# Fitting a minibinder to the Pru domain of ADRM1

This site on the Pru domain of human ADRM1, a proteasomal ubiquitin receptor, posed a mixed chemical problem. Hydrophobic side chains lay among aspartates, so a binder had to cover a greasy surface while leaving the nearby carboxylates either water or a polar partner.

Target sequence: ASNKYLVEFRAGKMSLKGTTVTPDKRKGLVYIQQTDDSLIHFCWKDRTSGNVEDDLIIFPDDCEFKRVPQCPSGRVYVLKFKAGSKRLFFWMQEPKTDQDEEHCRKVNEYLNNP

Starting minibinder, 64 residues: DEEELRELFEELKRILSSPKYRRIPERLEFLINQAKNGAEIERLRRIIEKMMKQLVESGRFSQQ

Backbone model:
Amino acid sequence: ASNKYLVEFRAGKMSLKGTTVTPDKRKGLVYIQQTDDSLIHFCWKDRTSGNVEDDLIIFPDDCEFKRVPQCPSGRVYVLKFKAGSKRLFFWMQEPKTDQDEEHCRKVNEYLNNP
Amino acid sequence: DEEELRELFEELKRILSSPKYRRIPERLEFLINQAKNGAEIERLRRIIEKMMKQLVESGRFSQQ
Repeated sequence: ASNKYLVEFRAGKMSLKGTTVTPDKRKGLVYIQQTDDSLIHFCWKDRTSGNVEDDLIIFPDDCEFKRVPQCPSGRVYVLKFKAGSKRLFFWMQEPKTDQDEEHCRKVNEYLNNP
Repeated sequence: DEEELRELFEELKRILSSPKYRRIPERLEFLINQAKNGAEIERLRRIIEKMMKQLVESGRFSQQ
């Protein structure tokens, strides 16, 4: 069977320690995948090892993926869980920035309109 | 075992009772009814357990 990602882009994770968010330097991949049970998964994997460290089932209307405007680089994004305080932060690693907003749009599309 | 799976599924249905999630329990119920062996039942049980864990972690459900 084909292992096809609905959305994918290179991005690193950021670690939250207390209130401080710091970049994890590893080369990463964010991707969205629909499994054979029709559930939508938001995933992050280490591109060097291939190890999938985050694999989250996302329910409709659960999350918003958006740019963090307080970060001056313009390349930090957050997966925000609407019902609670859970947030996962990422920094874009694509060589060019001109697709960052389109990747963000597609993430929201697939997470909320599966 | 099948009884354990169906008990978990009933709990999940209760958690996801809003109409906006209707398709999720419907699809899972179909898969449960089509499961033919212990491996398929165990796979579905693990999926439902993961879903419930994530609903708790996301703040949508407090399990107590």

The structures and the effects of all mutations came from computation, and none was measured.

In the starting complex, binder Tyr21, Ile24, Met51 and Leu55 gathered around target Phe59. Binder Lys50, Gln54 and Ser58 hydrogen-bonded to the target backbone, while Lys20, Arg43, Lys50 and Arg60 paired with target aspartates. Each variant was made from the reference, the best design at that point, and compared with it. Residues below belong to the binder unless marked as the target's.

## Variant 1

p.Leu28Gln + p.Gly38Glu scored below the starting design, which remained the reference. Neither Leu28 in helix 2 nor Gly38 in helix 3 had made steady contact with the target, and the variant could not be placed reliably. The contacts offered no explanation, though the binder's own fold may have suffered.

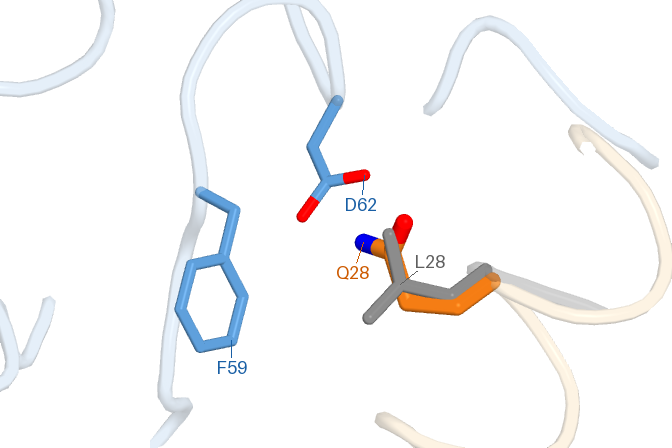
p.Leu28Gln with the earlier binder overlaid, showing the old side chain in gray, the new in orange, and target Phe59 and Asp62 in blue. Only one of the repeated predictions is pictured each time, with dashes for its possible hydrogen bonds; the text goes by what most predictions agree on, which may be fewer bonds.

## Variant 2

With p.Ile24Val + p.Gly59Phe, computed binding went down, and the pair was dropped. Ile24 in helix 2 had rested against target Leu39 and Phe59, while loop residue Gly59 had grazed target Ala83 and Gly84. The new binding position was uncertain. Valine may have covered the hydrophobic patch less fully, or phenylalanine may have crowded the loop.

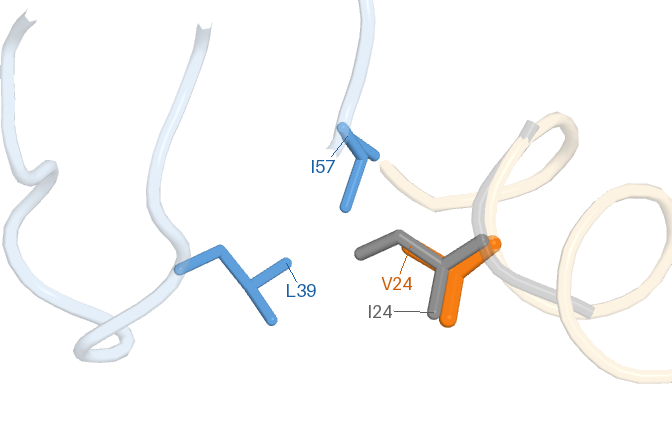
p.Ile24Val in an overlay of the two binders, with target Leu39 and Ile57.

## Variant 3

p.Leu16Trp + p.Leu31Asn was predicted to bind worse and was not kept. Loop residue Leu16 had just reached target Phe59, and Leu31 in helix 2 had lain against target Asp37. No dependable complex emerged, so an oversized indole and the loss of leucine's nonpolar packing were only possible causes.

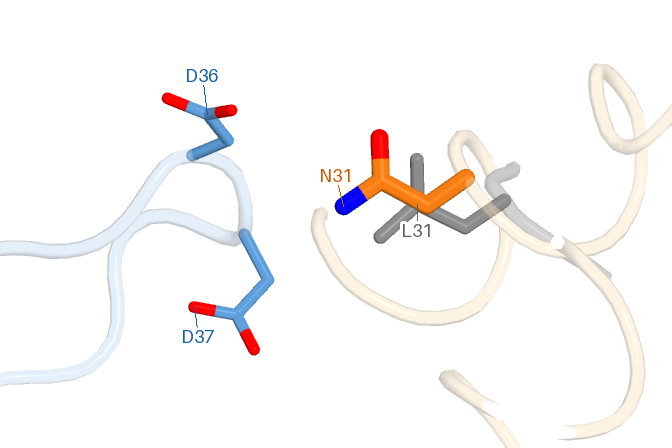
p.Leu31Asn with target Asp36 and Asp37.

## Variant 4

p.Arg43Ala + p.Ile47Tyr + p.Lys50His + p.Gln54Leu scored below the reference and was discarded. Along helix 3, Arg43 and Lys50 had formed salt bridges with target Asp36 and Asp55, Gln54 had hydrogen-bonded to the backbone of target Ile57, and Ile47 had made only glancing contacts. The variant's placement was unresolved, plausibly because it gave up positive charge and an amide facing polar partners.

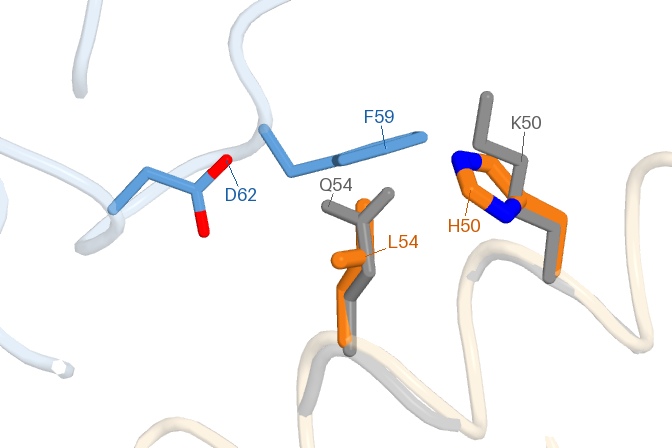
p.Gln54Leu + p.Lys50His in an overlay of the two binders, with target Phe59 and Asp62.

## Variant 5

p.Glu11Ser + p.Ser58Thr scored far above the starting design and became the reference. Position 11 in helix 1 stayed clear of the target. Thr58, at the end of helix 3, lay against target Phe81 and made a backbone-to-backbone hydrogen bond with target Gly84, as serine had. Elsewhere, Arg23 gained a hydrogen bond to the backbone of target Pro114. Threonine's extra methyl may have improved the fit, and losing a negative charge may have suited the acidic site, but the two effects were not separated.

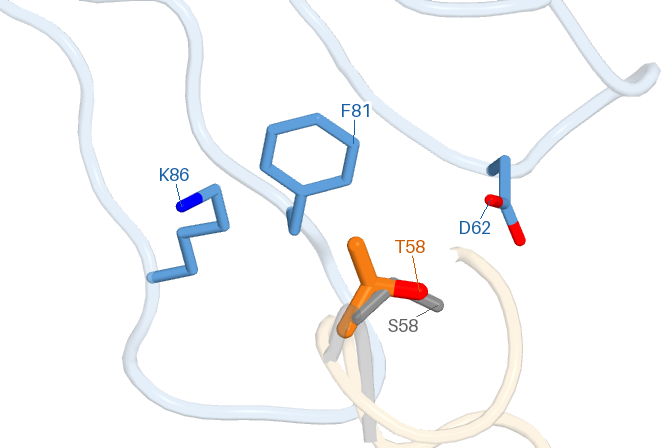
p.Ser58Thr with target Asp62, Phe81 and Lys86.

## Variant 6

With p.Lys13Arg + p.Arg60Ile + p.Ser62Pro, computed binding went up, and all three were carried forward. Positions 13 and 62 made no steady target contact before or after. In the loop, Ile60 still leaned on target Asp62 but lost arginine's salt bridge to it, along with packing against target Ala83 and a hydrogen bond to the backbone of target Asp61. Arg23 also lost its bond to target Pro114. These losses did not explain the gain; perhaps isoleucine and proline stiffened the binder's tail.

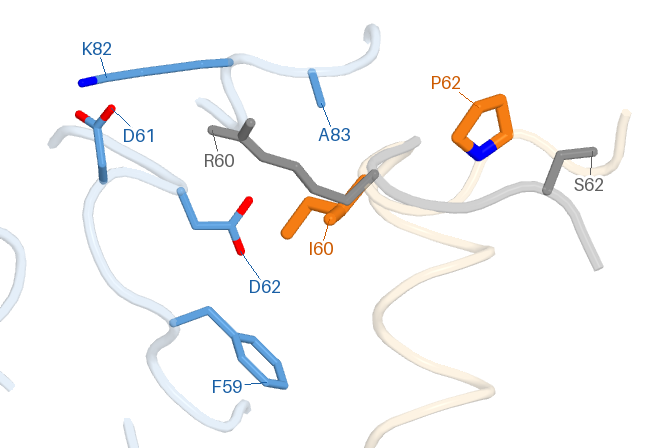
p.Arg60Ile + p.Ser62Pro with target Phe59, Asp61, Asp62, Lys82 and Ala83.

## Variant 7

p.Lys20Arg + p.Arg27Tyr + p.Ile47Trp + p.Thr58Leu was predicted to bind far worse, so the reference stood. Lys20 had paired with target Asp61, Arg27 had hydrogen-bonded to target Ser38, Ile47 had brushed target Asp37 and Leu39, and Thr58 had met target Phe81. The variant found no convincing position, possibly because it added bulk at several points on the binding face.

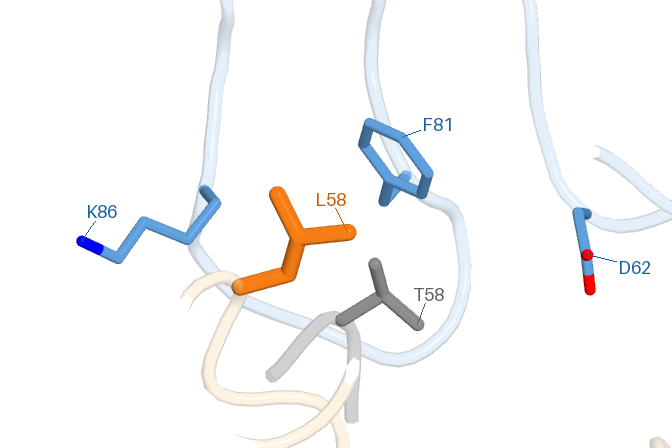
p.Thr58Leu with target Asp62, Phe81 and Lys86.

## Variant 8

p.Ser11Glu + p.Arg13Lys + p.Thr58Ser + p.Ile60Glu scored far below the reference and was set aside. It undid both mutations of variant 5, including the threonine against target Phe81, and put a carboxylate where Ile60 had touched target Asp62. Charge repulsion was a reasonable suspect, although the modelled complex was too uncertain to show it.

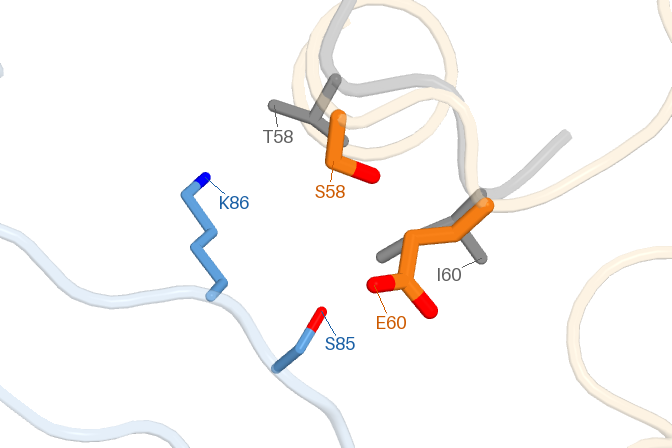
p.Thr58Ser + p.Ile60Glu in an overlay of the two binders, with target Ser85 and Lys86.

## Variant 9

After p.Arg23Tyr + p.Arg27Thr + p.Lys50Asn, computed binding went down sharply, and none was retained. Arg23 had only skimmed target Pro114, but Arg27 had hydrogen-bonded to target Ser38 and Lys50 to the backbone of target Asp55. No new contacts could be trusted. Three positive charges were gone, and threonine and asparagine were probably too short to reach the old partners.

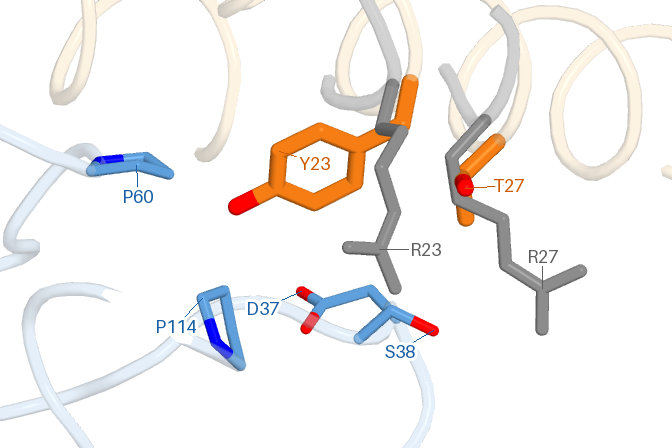
p.Arg27Thr + p.Arg23Tyr with target Asp37, Ser38, Pro60 and Pro114.

## Variant 10

p.Leu16Asp + p.Lys20Leu + p.Ile24Leu + p.Lys50Met was predicted to bind much worse and was dropped. Leu16 and Ile24 had both pressed on target Phe59, while Lys20 and Lys50 had engaged target Asp61 and Asp55. The binder had no well-defined placement afterwards. Putting charge beside an aromatic ring and nonpolar groups beside carboxylates likely mismatched both kinds of surface.

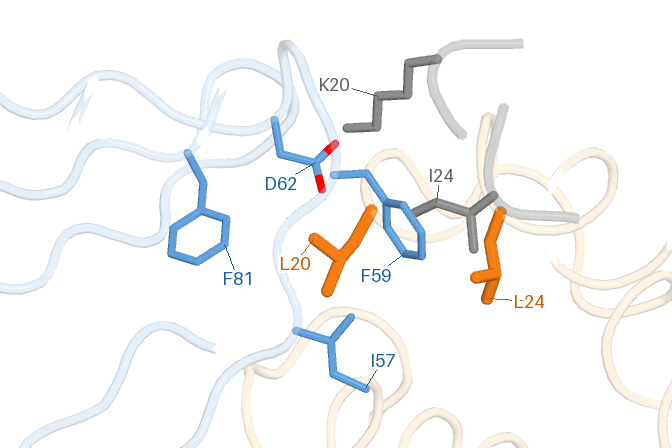
p.Lys20Leu + p.Ile24Leu in an overlay of the two binders, with target Ile57, Phe59, Asp62 and Phe81.

## Variant 11

p.Arg23Gly + p.Phe30Tyr + p.Ile32Val + p.Lys53Arg scored about level with the reference and did not replace it. The binder sat differently, with Tyr30 in helix 2 against target Lys82 and Ala83, whereas Phe30 had had no steady partner. Gly23 lost arginine's faint touch on target Pro114, and positions 32 and 53 stayed off the interface. The new arrangement thus brought no net predicted benefit.

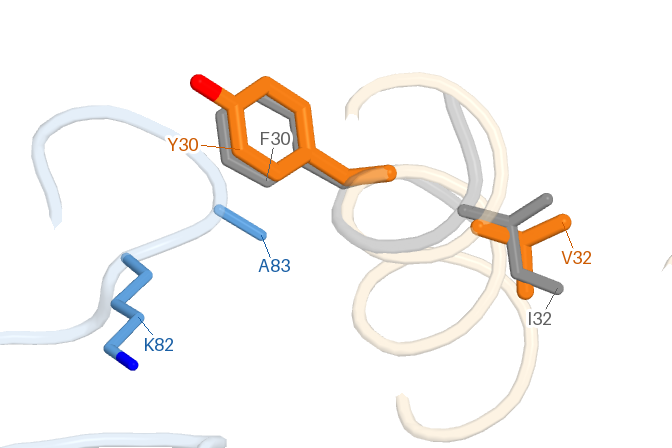
p.Phe30Tyr + p.Ile32Val in an overlay of the two binders, with target Lys82 and Ala83.

## Variant 12

p.Arg46Ala + p.Ile47Thr + p.Glu49Ala + p.Phe61Ile was predicted to bind better and became the reference. Thr47 grazed target Asp37 and Leu39 as isoleucine had, and the other three positions remained without steady contacts. Nearby, Lys50 regained its salt bridge with target Asp55. The alanines may have steadied helix 3, and a small polar residue may have suited the acidic rim, but no single mutation could be credited.

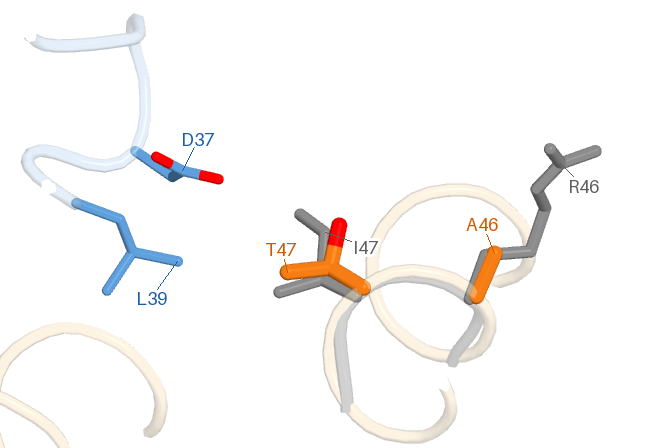
p.Ile47Thr + p.Arg46Ala with target Asp37 and Leu39.

## Variant 13

p.Lys20Arg + p.Tyr21Lys + p.Leu55Val sent computed binding steeply down, leaving the reference unchanged. Lys20 had been making only marginal contacts, but Tyr21 had covered target Phe59 and Pro60 and hydrogen-bonded to target Asp62. Leu55 had met the same phenylalanine from helix 3. Removing the ring and shortening the leucine probably opened this hydrophobic cluster, though no reliable complex confirmed it.

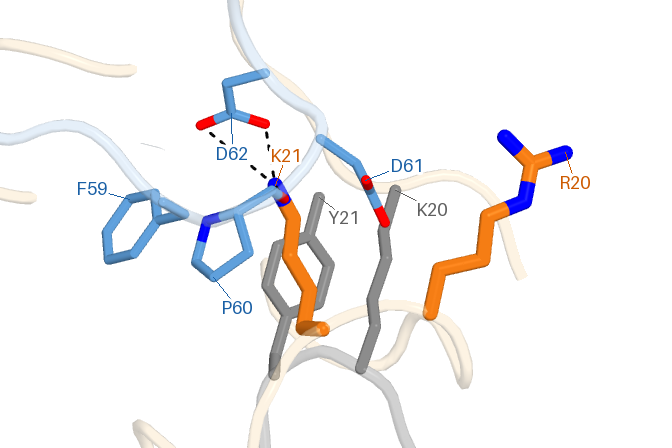
p.Tyr21Lys + p.Lys20Arg with target Phe59, Pro60, Asp61 and Asp62.

## Variant 14

p.Lys20His + p.Arg27Asn + p.Gly59Leu + p.Ile60Lys scored far below the reference and was not kept. Lys20 and Gly59 had touched the target lightly, whereas Arg27 had bonded to target Ser38 and Ile60 had rested on target Asp62. The new geometry was uncertain. Shorter reach at position 27 or the loss of glycine's backbone freedom could have contributed.

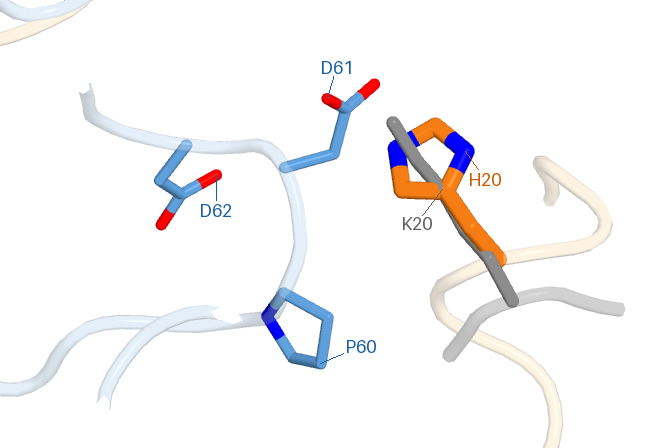
p.Lys20His with target Pro60, Asp61 and Asp62.

## Variant 15

With p.Glu4Ala + p.Leu28Gln, the binder was predicted to bind far worse, and both were discarded. Neither original residue had held a steady target contact, yet the variant could not be placed with confidence. As in variant 1, a polar amide had replaced Leu28, suggesting that this leucine supported the interface indirectly through the packing of the helices.

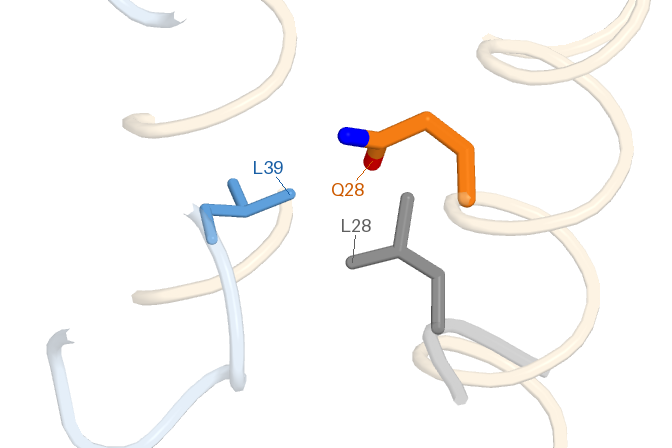
p.Leu28Gln with target Leu39.

## Variant 16

p.Glu4Ala + p.Leu16Met + p.Asn37Ser scored below the reference and was set aside. Met16 kept leucine's contact with target Phe59, and positions 4 and 37 stayed off the target. However, Tyr21 and Ile24 both lost their packing on that ring, and Tyr21 lost its hydrogen bond to target Asp62. New contacts from Lys20 to target Asp61 and from Ile24 to target Pro60 apparently did not compensate. The longer methionine may have displaced its neighbors.

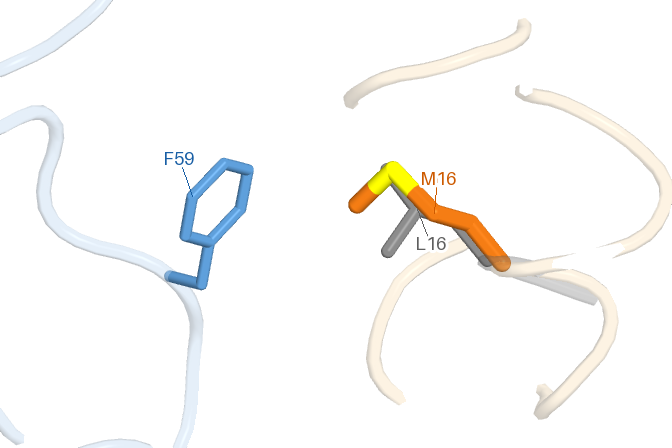
p.Leu16Met with target Phe59.

## Variant 17

For p.Lys50Arg + p.Thr58Tyr, computed binding went down, and the reference held. Arg50 preserved the salt bridge and backbone hydrogen bond with target Asp55 but lost lysine's packing there. Tyr58 still met target Phe81 and also reached target Leu56 and Lys86, while Ile24 gained contact with target Pro60. The backbone bond from position 58 to target Gly84 disappeared, however, and may have been worth more than the added surface.

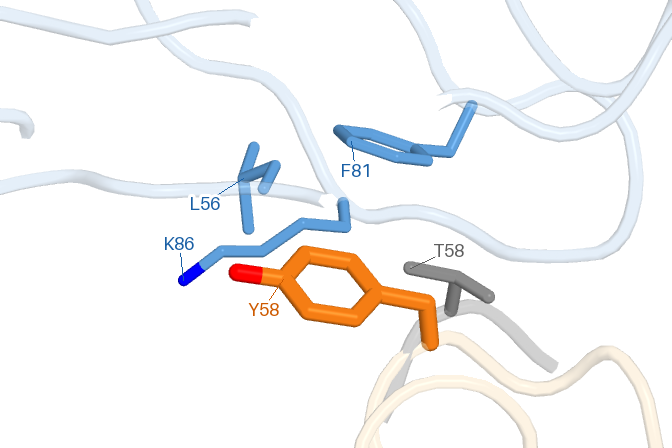
p.Thr58Tyr with target Leu56, Phe81 and Lys86.

## Variant 18

p.Ile24Val + p.Lys50Asn + p.Thr58Leu + p.Gly59Trp was predicted to bind much worse and was dropped. It shortened the side chains that had reached target Leu39, Phe59 and Asp55, and enlarged those beside target Phe81 and Ala83. No credible binding position emerged. Gaps in one region and crowding in the other were plausible causes.

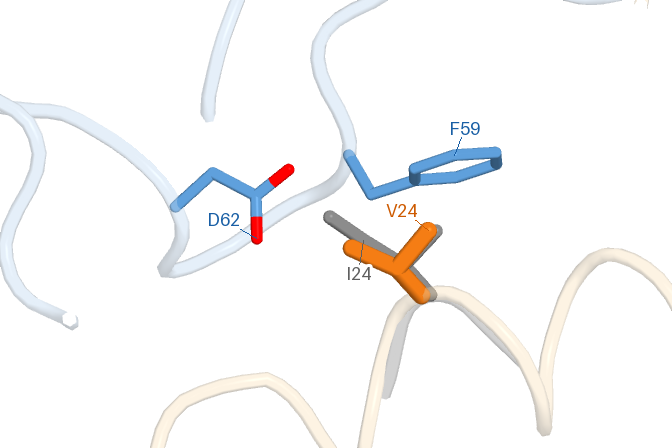
p.Ile24Val in an overlay of the two binders, with target Phe59 and Asp62.

## Variant 19

p.Leu31Asn + p.Lys50His scored far below the reference and was not adopted. Leu31 had lain against target Asp37, and Lys50 had held target Asp55 through both its side chain and its backbone. Histidine, shorter and mostly neutral, was unlikely to do both jobs, but the complex was too poorly defined to apportion the loss.

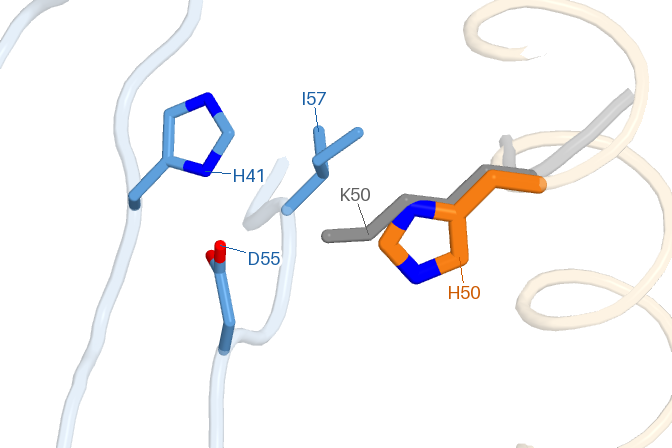
p.Lys50His with target His41, Asp55 and Ile57.

## The final design and what the target favored

Variant 12 was the best design overall, scoring far above the start with a confidently predicted interface. It combined the mutations of variants 5, 6 and 12.

Final sequence: DEEELRELFESLRRILSSPKYRRIPERLEFLINQAKNGAEIERLRATIAKMMKQLVETGIIPQQ

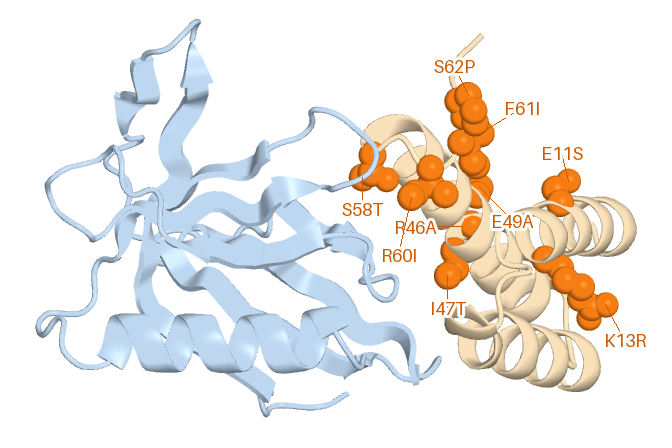
The whole final complex, with the target pale blue, the binder pale orange and side chains that differ from the start as orange spheres.

The predictions favored a hydrophobic cluster around target Phe59, built from aliphatic Leu16, Ile24 and Leu55, flexible Met51 and aromatic Tyr21. Met51, never varied, also covered target Leu39 and Ile57. Around this center they favored long polar side chains: Lys50 for target Asp55, Gln54 for the backbone of target Ile57, and Arg27 for target Ser38. Compact Thr58 combined packing on target Phe81 with a backbone bond to target Gly84. Not every aspartate needed a cation, since nonpolar Leu31 and Ile60 lay against target Asp37 and Asp62.

Because mutations always came in groups, advice on any one position remained an inference. The predictions argued against shrinking or charging the hydrophobic cluster, replacing Lys50 or Arg27, adding bulk at positions 47, 58 or 59, and placing an acid at position 60. They also favored keeping Leu28 nonpolar, even though it made no steady contact with the target.